# Mutating an antibody Fv against ribosomal protein L19

The target is ribosomal protein L19 from Spiralia: MSTLRLQKRLASKVLKCGKNKIWLDPNETNEIANANSRQNIRKLVKDGLIIRKPVKVPSRARVRKNAEARRKGRHMGHGKRKGS

The starting Fv: VH: DVQLQESGPSLVKPSQTLSLTCSVTGDSVAEGSWSWIRKFPGNRLEYMGYVSISGSTYYNPSLKSRISITRDTSKNQYYLDLNSVTTEDTATYYCANYNGIYWGQGTLVTVSA VL: DIVLTQSPATLSVTPGNSVSLSCRASQSVEFLLHWYQQKSHESPRLLIKYMNQRHSGIPSRFSGSGSGTDFTLSINSVETEDFGMYFCQQLYSANSTFGGGTKLEIK

Structure prediction before any mutation:
Amino acid sequence: MSTLRLQKRLASKVLKCGKNKIWLDPNETNEIANANSRQNIRKLVKDGLIIRKPVKVPSRARVRKNAEARRKGRHMGHGKRKGS
Amino acid sequence: DVQLQESGPSLVKPSQTLSLTCSVTGDSVAEGSWSWIRKFPGNRLEYMGYVSISGSTYYNPSLKSRISITRDTSKNQYYLDLNSVTTEDTATYYCANYNGIYWGQGTLVTVSA
Amino acid sequence: DIVLTQSPATLSVTPGNSVSLSCRASQSVEFLLHWYQQKSHESPRLLIKYMNQRHSGIPSRFSGSGSGTDFTLSINSVETEDFGMYFCQQLYSANSTFGGGTKLEIK
Repeated sequence: MSTLRLQKRLASKVLKCGKNKIWLDPNETNEIANANSRQNIRKLVKDGLIIRKPVKVPSRARVRKNAEARRKGRHMGHGKRKGS
Repeated sequence: DVQLQESGPSLVKPSQTLSLTCSVTGDSVAEGSWSWIRKFPGNRLEYMGYVSISGSTYYNPSLKSRISITRDTSKNQYYLDLNSVTTEDTATYYCANYNGIYWGQGTLVTVSA
Repeated sequence: DIVLTQSPATLSVTPGNSVSLSCRASQSVEFLLHWYQQKSHESPRLLIKYMNQRHSGIPSRFSGSGSGTDFTLSINSVETEDFGMYFCQQLYSANSTFGGGTKLEIK
């Protein structure tokens, strides 16, 4: 079973973004797995099977969620000190 | 520029097969994924299925035993066959590319005796 | 199936005013939601793709927002040409689905 690591790496280069910004259509895993060149990846991007995830100003709900998480320390990780 | 055009009969009798053609210009059928969608009276849209770049197909489960989507890359066309139609299949049928950027004009197909 | 519920079913507005149309999904579709306009006797016209990306040639008065299960199409300063039906579509599942539509009509 392919993990699509190659395809995500190629898509990252084609779309010029980090791998965490790449969306691979989970319903088309076999189709994506057959793409092993940048040209094949470009066809899948054109067709919408591989997408650069949108990055926009967060919604009010997301802003509240992130603020709550920071208040609780889940996103920023505090309380871990260096030293012995 | 990419254009899609549906063609086929406008009247089909119950129990027959509805067969439609989508002719594509400005893009290669072999290098994309292509869909059929229909709109019933009353403005309800139903996604019927698609054929992928590799020729693999996906069909809406509500239609899966009756539907076939095929293509002929040498003619730059793809097709809808819907078997055993009833009056409930009366709708405007659209071809469209997978991500919904390009749509045909639509063709009304009436199923009646 | 992923059910898309659009509200309101009908929205009456005076040209020049702004409106928001809602599409709610029965489960998360992440950002894979498109908005279409369809006028009488025409095919659907893609307005917003992937949640918030305006398609080429679409006027800037149209915008999309939301995520996951709650999505909004906003029309700033409605023009007479904007009246018609609006549909959302999710492409997260191979079994893609459409909302029931919102009719935008002159008040």

All structures and outcomes here are predictions from a model, and none has been checked in the lab.

## Step 1: H:p.Glu31Val, H:p.Ser54Asn, L:p.Tyr50Trp

H:Glu31 in CDR-H1 forms a salt bridge with target Lys43, H:Ser54 in CDR-H2 hydrogen-bonds to target Glu31, and L:Tyr50 in CDR-L2 rests against target Ile51. (H: and L: mark the heavy and light chains, unprefixed residues are the target's, and numbering is sequential along each chain.)

The variant ranks worse, so the starting Fv remains the baseline. H:Asn54 still bonds to Glu31 and L:Trp50 still meets Ile51, but H:Val31 touches Lys43 without pairing with its charge. That may be the cost, along with a lost contact between H:Ile53 and Asp47.

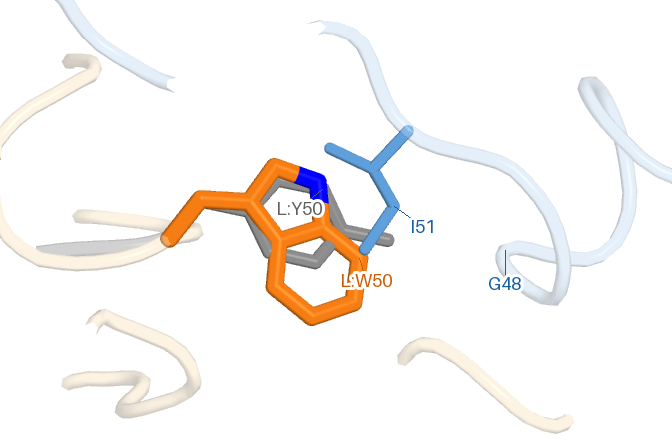
L:p.Tyr50Trp near Gly48 and Ile51, with the old side chain gray, the new one orange and target residues blue. Here and below, any dashes link polar atoms that lie close in one sampled model; the discussion ignores those that don't recur across predictions.

## Step 2: H:p.Gly32Arg, L:p.Tyr92Phe, L:p.Ala94Ser

H:Gly32 only grazes Asp47. In CDR-L3, L:Tyr92 bonds to Asn27 through its backbone, and L:Ala94 leans on the same residue.

This combination is expected to be a stronger binder and becomes the baseline. L:Phe92 keeps the backbone bond, which needs no hydroxyl, while L:Ser94 makes only faint contact. H:Arg32 lies against Lys46, perhaps adding enough surface to offset their like charges. Since H:Tyr98 also loses its bond to Asp25, the contacts do not clearly explain the gain.

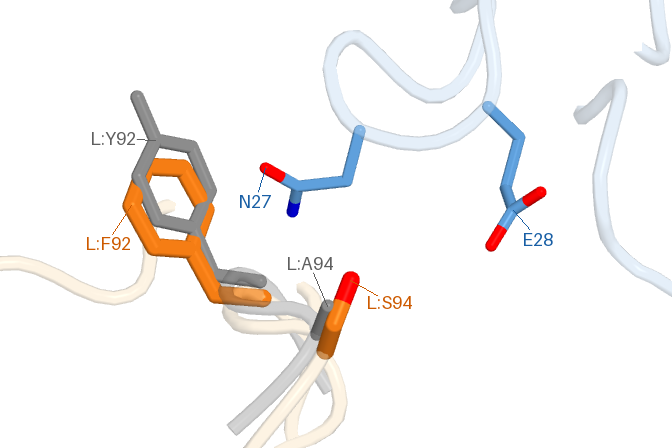
L:p.Tyr92Phe and L:p.Ala94Ser with Asn27 and Glu28.

## Step 3: H:p.Asp27Asn, H:p.Tyr50Leu, H:p.Ser54Trp

H:Asp27 is just within reach of Lys46, while H:Tyr50 and H:Ser54 hydrogen-bond to Glu28 and Glu31, respectively.

The result is far inferior by the score. H:Trp54 still bonds to Glu31 and spreads onto Asn34 and Asn40, but H:Asn27 and H:Leu50 make no lasting contact, and the salt bridge from H:Glu31 to Lys43 disappears. The extra surface apparently cannot replace those polar pairings.

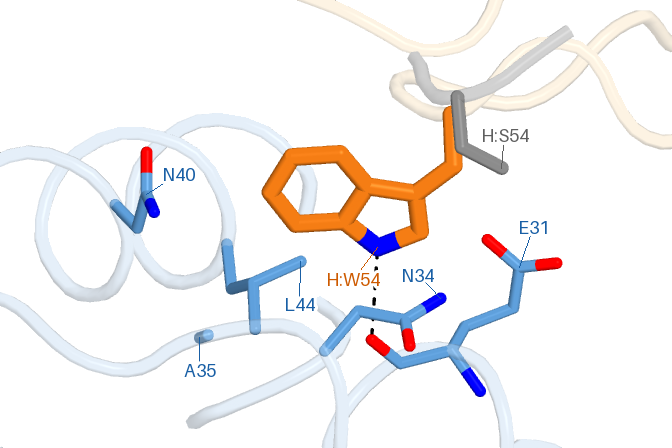
H:p.Ser54Trp with Glu31, Asn34, Ala35, Asn40 and Leu44.

## Step 4: H:p.Ser33Leu, H:p.Ser54Asp, L:p.Tyr50Ile

H:Ser33 holds Asp47 through both side chain and backbone, H:Ser54 bonds to Glu31, and L:Tyr50 contacts Ile51.

This set ranks worse. The binding pose shifts, with H:Leu33 touching Glu28, Asp47 and Leu49 without serine's bonds, and L:Ile50 meeting Ile51 and Pro54. H:Asp54 puts a negative charge beside Glu31, so repulsion is a plausible contributor.

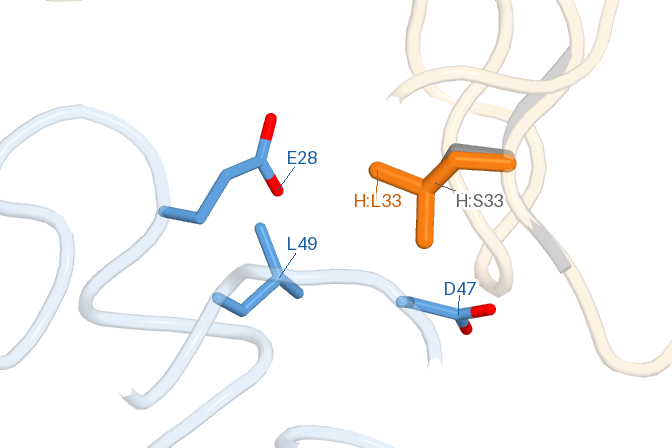
H:p.Ser33Leu with Glu28, Asp47 and Leu49, the old binder overlaid on the new pose.

## Step 5: H:p.Ser54Ala, H:p.Ser56Thr, L:p.Phe31Met, L:p.Phe92Leu

H:Ser54 bonds to Glu31, which H:Ser56 brushes. L:Phe31 in CDR-L1 nestles among Trp23, Ile51, Lys53 and Pro54, and the L:Phe92 backbone bonds to Asn27.

A much weaker binder is expected. The model cannot place this variant reliably, so there are no new contacts to interpret. Losing both a hydroxyl and a well-surrounded ring could weaken two separate anchors.

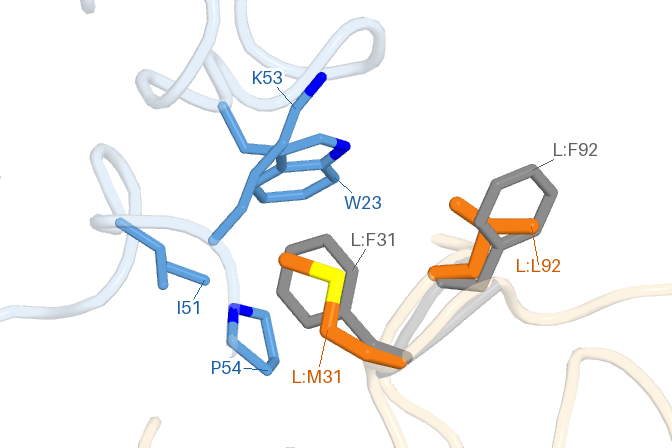
L:p.Phe31Met and L:p.Phe92Leu overlaid on the earlier pose, with Trp23, Ile51, Lys53 and Pro54.

## Step 6: H:p.Ile53Leu, H:p.Ser54Leu, L:p.Phe31Tyr, L:p.Ser93Pro

H:Ile53 lies against Lys43 and Asp47, H:Ser54 bonds to Glu31, L:Phe31 fills the patch beside Trp23, and L:Ser93 skims Asn27.

The ranking is far worse. Both leucines bond to Glu31 through their backbones alone, and H:Leu53 now touches Leu44. L:Tyr31 misses Trp23, and L:Glu30 loses its bond to that residue too. L:Pro93 contacts Asn27, but the neighboring L:Phe92 bond is gone. These losses suggest a less well-seated light chain.

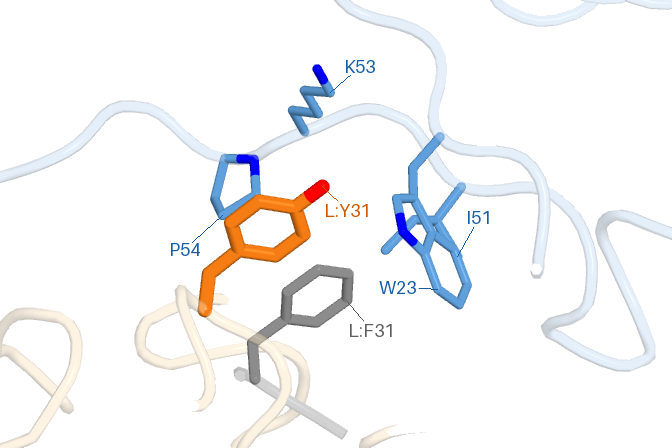
L:p.Phe31Tyr with Trp23, Ile51, Lys53 and Pro54.

## Step 7: H:p.Ser54Val, L:p.Phe31Leu, L:p.Asn52Tyr

H:Ser54 bonds to Glu31, L:Phe31 covers the largely hydrophobic patch around Ile51, and L:Asn52 sits at the fringe of Pro54 and Val55.

By the score, this variant is greatly inferior, and its position on the target is uncertain. Valine offers no side-chain hydrogen bond and leucine lacks a flat ring face, either of which might matter.

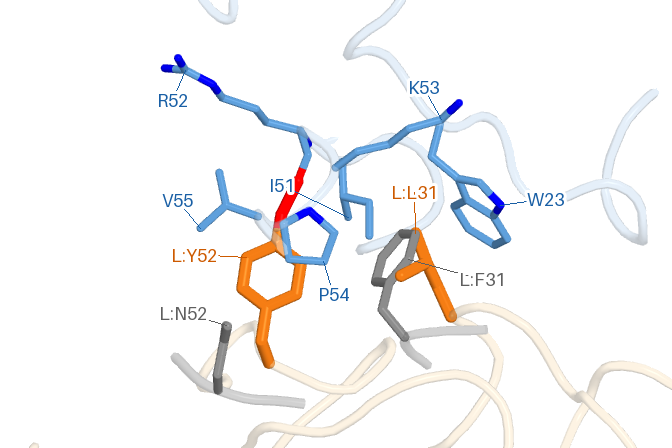
L:p.Phe31Leu and L:p.Asn52Tyr with Trp23, Ile51 and the stretch through Val55.

## Step 8: H:p.Arg32Ser, H:p.Ser54Asn, L:p.Tyr50Ile

H:Arg32 runs alongside Lys46, H:Ser54 bonds to Glu31, and L:Tyr50 rests against Ile51.

Together these mutations rank far worse. H:Ser32 replaces the like-charge pairing with a hydrogen bond to Lys46, and L:Ile50 touches Ile51 and Pro54. However, H:Asn54 meets Glu31 without bonding, and L:Phe31 loses Ile51, which may outweigh the electrostatic relief.

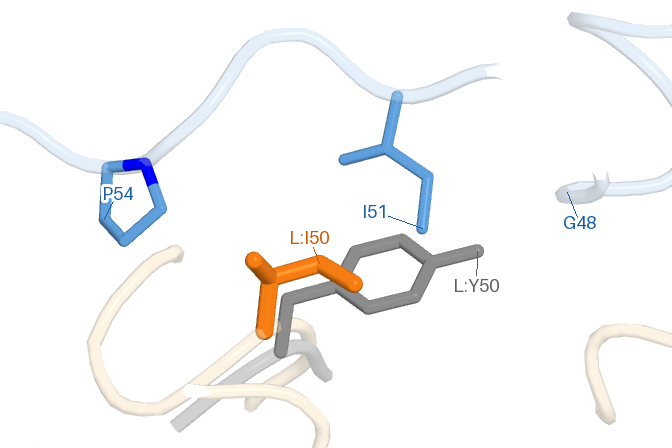
L:p.Tyr50Ile with Gly48, Ile51 and Pro54.

## Step 9: H:p.Ser33His, H:p.Tyr50Asn, H:p.Ser52His, H:p.Tyr98His

H:Ser33, H:Tyr50 and H:Ser52 hydrogen-bond to Asp47, Glu28 and Glu31, respectively. H:Tyr98 in CDR-H3 covers Leu49.

The variant is expected to be a weaker binder. H:His33 bonds to Glu31 and Asp47, H:His52 bonds to Glu28, and H:His98 stays on Leu49. The shorter H:Asn50 falls out of contact, and the bond from L:Glu30 to Trp23 is lost. These may be the costs, though with so many new contacts the explanation is tentative.

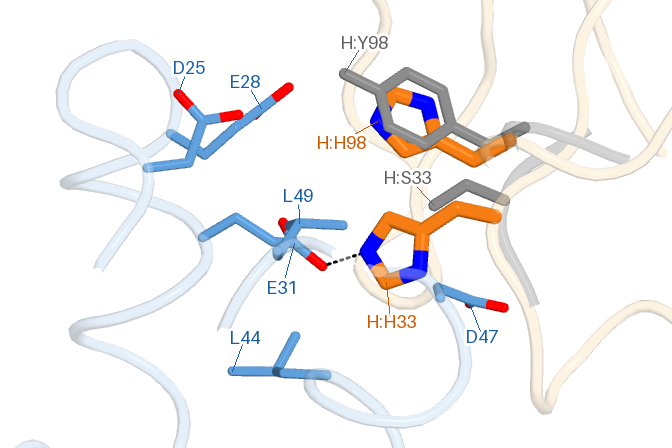
H:p.Ser33His and H:p.Tyr98His with Asp25, Glu28, Glu31, Asp47 and Leu49.

## Step 10: H:p.Ser52Arg

H:Ser52 in CDR-H2 makes a hydrogen bond to Glu31.

The single mutation ranks better and joins the baseline. H:Arg52 extends along both Glu28 and Glu31 and forms a salt bridge with Glu28. Nothing else is mutated, so the gain belongs to arginine, probably because a long, positive side chain complements this acidic pair.

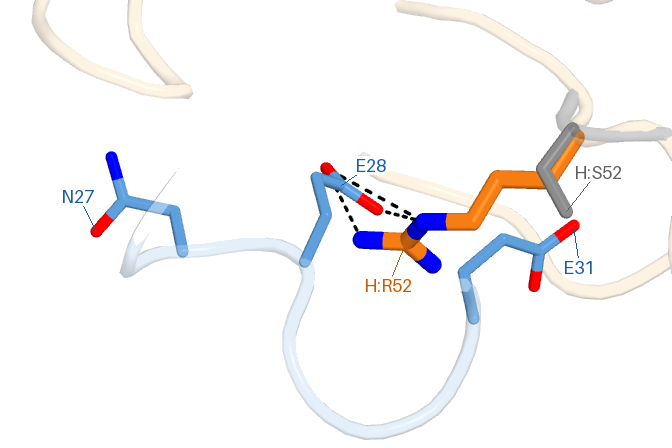
H:p.Ser52Arg with Asn27, Glu28 and Glu31.

## Step 11: H:p.Ser28Ile, H:p.Arg32Gln, H:p.Ser33Phe, H:p.Ile53Ser

H:Ser28 has no persistent target contact, H:Arg32 sits against the like-charged Lys46, H:Ser33 bonds to Asp47, and H:Ile53 leans on Asp47.

This design is superior by the score, and all four mutations carry forward. H:Phe33 keeps the backbone bond to Asp47 while its ring spans Glu28, Glu31, Asp47 and Leu49. Neutral H:Gln32 touches Lys46 and Asp47, and H:Asp27 gains a salt bridge to Lys46. H:Ser53 just brushes Glu31, and H:Ile28 stays clear of the target. Fuller packing and less repulsion are both plausible reasons, but their shares cannot be separated.

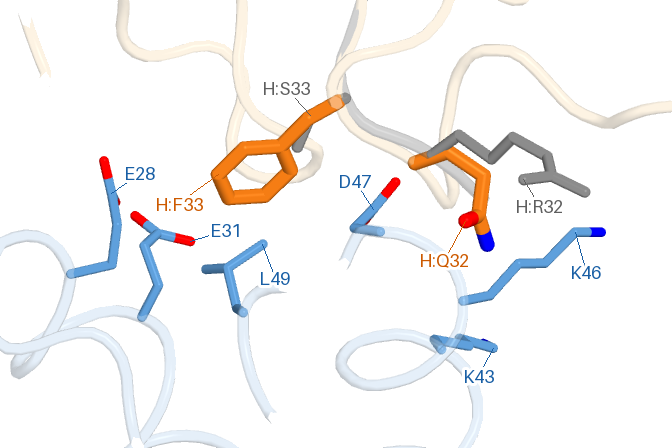
H:p.Ser33Phe and H:p.Arg32Gln with Glu28, Glu31, Lys43, Lys46, Asp47 and Leu49.

## Step 12: H:p.Phe33Tyr, H:p.Arg52Trp, L:p.Phe31Tyr, L:p.Ser94Gly

H:Phe33 sits between Leu49 and the acidic residues, H:Arg52 pairs with Glu28, L:Phe31 occupies the Trp23 patch, and L:Ser94 grazes Asn27 and Glu28.

The variant ranks far worse, and no dependable binding pose emerges. Tryptophan removes a useful positive charge, and the added hydroxyls may fit poorly where the two phenylalanines are closely surrounded.

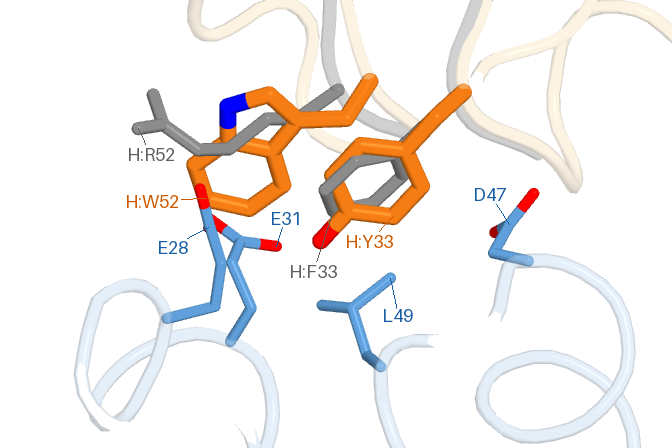
H:p.Phe33Tyr and H:p.Arg52Trp overlaid on the earlier pose, with Glu28, Glu31, Asp47 and Leu49.

## Step 13: H:p.Asp27Tyr, H:p.Phe33Lys, H:p.Asn99Tyr, L:p.Met51Ile

H:Asp27 pairs with Lys46, H:Phe33 and H:Asn99 both contact Asp47, and L:Met51 lies against Pro54.

This one is expected to be a far weaker binder. The Fv shifts, with H:Lys33 and H:Tyr99 reaching Asp25 and H:Tyr27 bonding to Lys43 and Asp47. L:Ile51 hardly reaches Pro54, H:Gln32 loses its contacts, and H:Glu31 leaves Lys43 to approach the target's own Glu31. The new bonds seem to come at the price of a poorer overall fit.

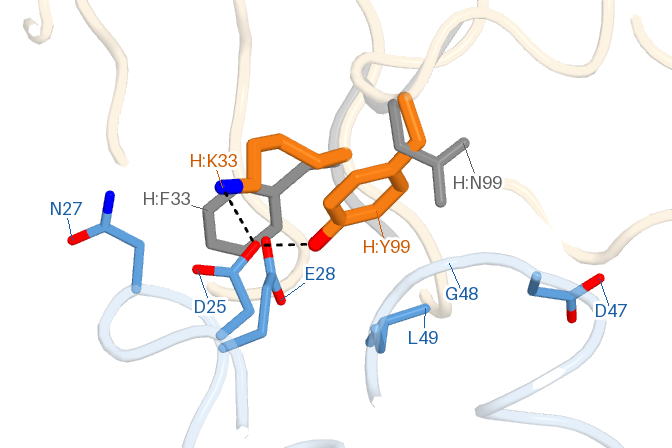
H:p.Phe33Lys and H:p.Asn99Tyr with Asp25, Glu28, Asp47 and Leu49, the old binder overlaid on the new pose.

## Step 14: H:p.Ser54Pro

H:Ser54 donates a hydrogen bond to Glu31.

Alone, this mutation ranks far worse. H:Pro54 makes no stable contact, and H:Arg52 switches its salt bridge from Glu28 to Glu31. Proline has neither a hydroxyl nor a backbone NH and may also reshape the loop, so the penalty probably goes beyond one missing bond.

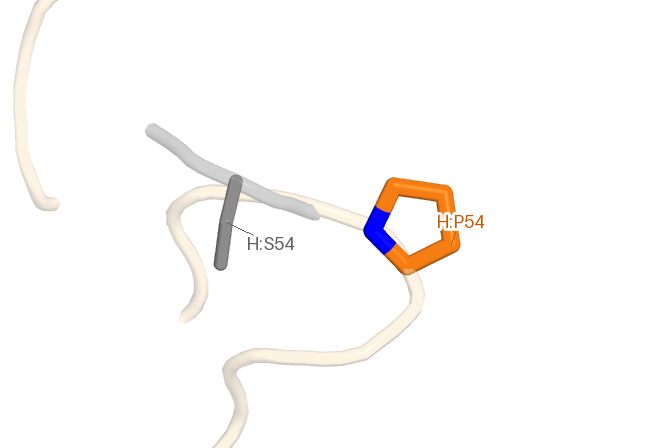
H:p.Ser54Pro, with the old binder overlaid on the new pose and no target residue close enough to draw.

## Step 15: H:p.Glu31Asp, H:p.Phe33Ile, H:p.Arg52Ser, L:p.Ser94Ala

H:Glu31 pairs with Lys43, H:Phe33 and H:Arg52 both contact Glu28 and Glu31, and L:Ser94 lightly touches Asn27 and Glu28.

The combination is far inferior by the score. H:Asp31 preserves the salt bridge, while L:Ala94 loses contact. H:Ile33 keeps Asp47 and Leu49 but misses both glutamates, and H:Ser52 scarcely reaches Glu31. Uncovering the acidic pair is the likely cost, consistent with step 10.

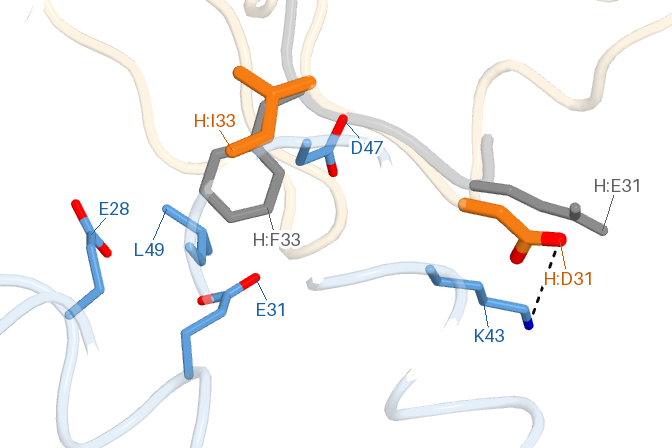
H:p.Phe33Ile and H:p.Glu31Asp with Glu28, Glu31, Lys43, Asp47 and Leu49.

## Step 16: H:p.Ile28Ser

H:Ile28 in CDR-H1 makes no sustained contact with the target.

The ranking is essentially unchanged, and the baseline keeps isoleucine. Serine makes no contact either, which suggests that this position contributed little in step 11.

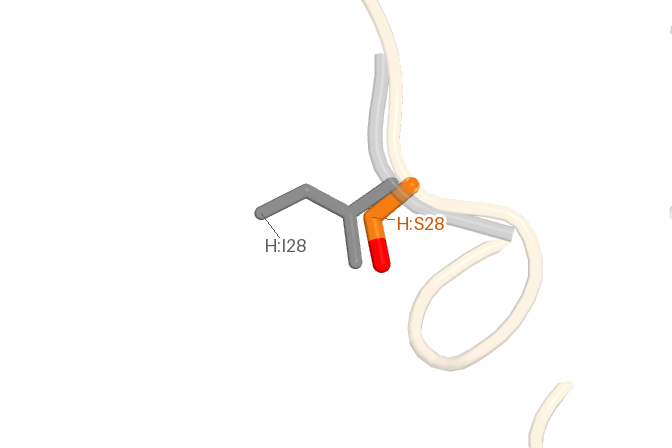
H:p.Ile28Ser, with no target residue close enough to draw.

## Step 17: H:p.Glu31Ser, H:p.Gln32Arg, H:p.Phe33His, H:p.Arg52Lys

H:Glu31 pairs with Lys43, H:Gln32 touches Lys46 and Asp47, H:Phe33 spans the glutamates, Asp47 and Leu49, and H:Arg52 pairs with Glu28.

The prediction is a much weaker binder. H:Lys52 keeps the Glu28 salt bridge and H:Arg32 gains one with Asp47, but the latter also brings positive charge back beside Lys46. H:Ser31 cannot pair with Lys43, H:Asp27 loses Lys46, and H:His33 misses both glutamates. Giving up both lysine pairings and some ring contact probably outweighs the new bridge.

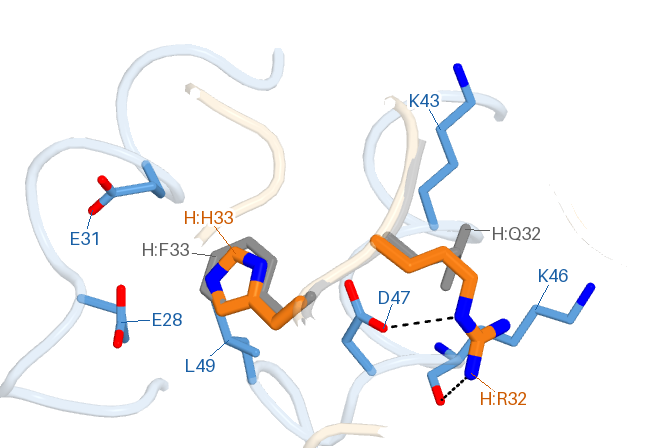
H:p.Phe33His and H:p.Gln32Arg with Glu28, Glu31, Lys43, Lys46, Asp47 and Leu49.

## The resulting design

The best design is the baseline from step 11, which ranks far better than the start and has a confidently predicted interface. Relative to the start, it carries H:p.Ser28Ile, H:p.Gly32Gln, H:p.Ser33Phe, H:p.Ser52Arg, H:p.Ile53Ser, L:p.Tyr92Phe and L:p.Ala94Ser.

Its sequence: VH: DVQLQESGPSLVKPSQTLSLTCSVTGDIVAEQFWSWIRKFPGNRLEYMGYVRSSGSTYYNPSLKSRISITRDTSKNQYYLDLNSVTTEDTATYYCANYNGIYWGQGTLVTVSA VL: DIVLTQSPATLSVTPGNSVSLSCRASQSVEFLLHWYQQKSHESPRLLIKYMNQRHSGIPSRFSGSGSGTDFTLSINSVETEDFGMYFCQQLFSSNSTFGGGTKLEIK

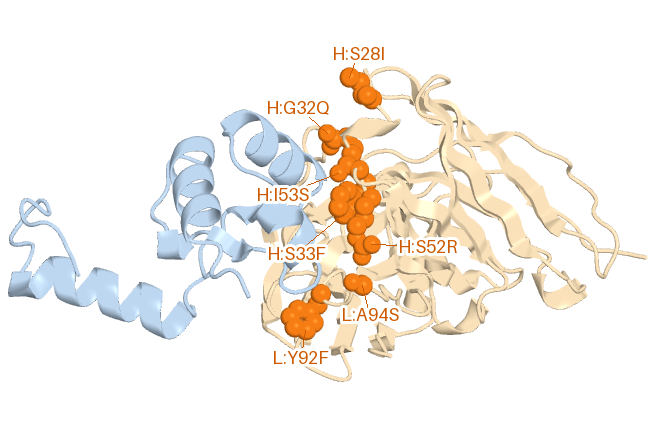
The final complex, with the target pale blue, the binder pale orange and side chains that differ from the start as orange spheres.

## What this target wants from a binder

At the acidic pair Glu28 and Glu31, the predictions favor a long, positive H:Arg52 and a small hydrogen-bond donor at H:Ser54. These preferences have the clearest support, because both positions are tested by single mutations. Every variant replacing H:Ser54 ranks worse, even when a bond to Glu31 survives. H:Tyr50 adds a hydrogen bond to Glu28.

The other preferences are inferred from combined mutations. The predictions favor phenylalanine at H:33, bridging the glutamates, Asp47 and Leu49, with H:Tyr98 and H:Asn99 in support. Acidic H:Asp27 and H:Glu31 suit Lys46 and Lys43, and neutral H:Gln32 fits beside them. On the light chain, the favored arrangement has L:Phe31 among Trp23, Ile51, Lys53 and Pro54, with L:Tyr50 and L:Met51 extending the hydrophobic contact. Hydrogen bonds from L:Glu30 to Trp23 and from the L:Phe92 backbone to Asn27 complete it.

The predictions argue against proline or an acid at H:54, shorter side chains at H:50, removing the acid at H:31, and replacing L:Phe31, even with tyrosine. New contacts tend not to pay when they displace these established ones.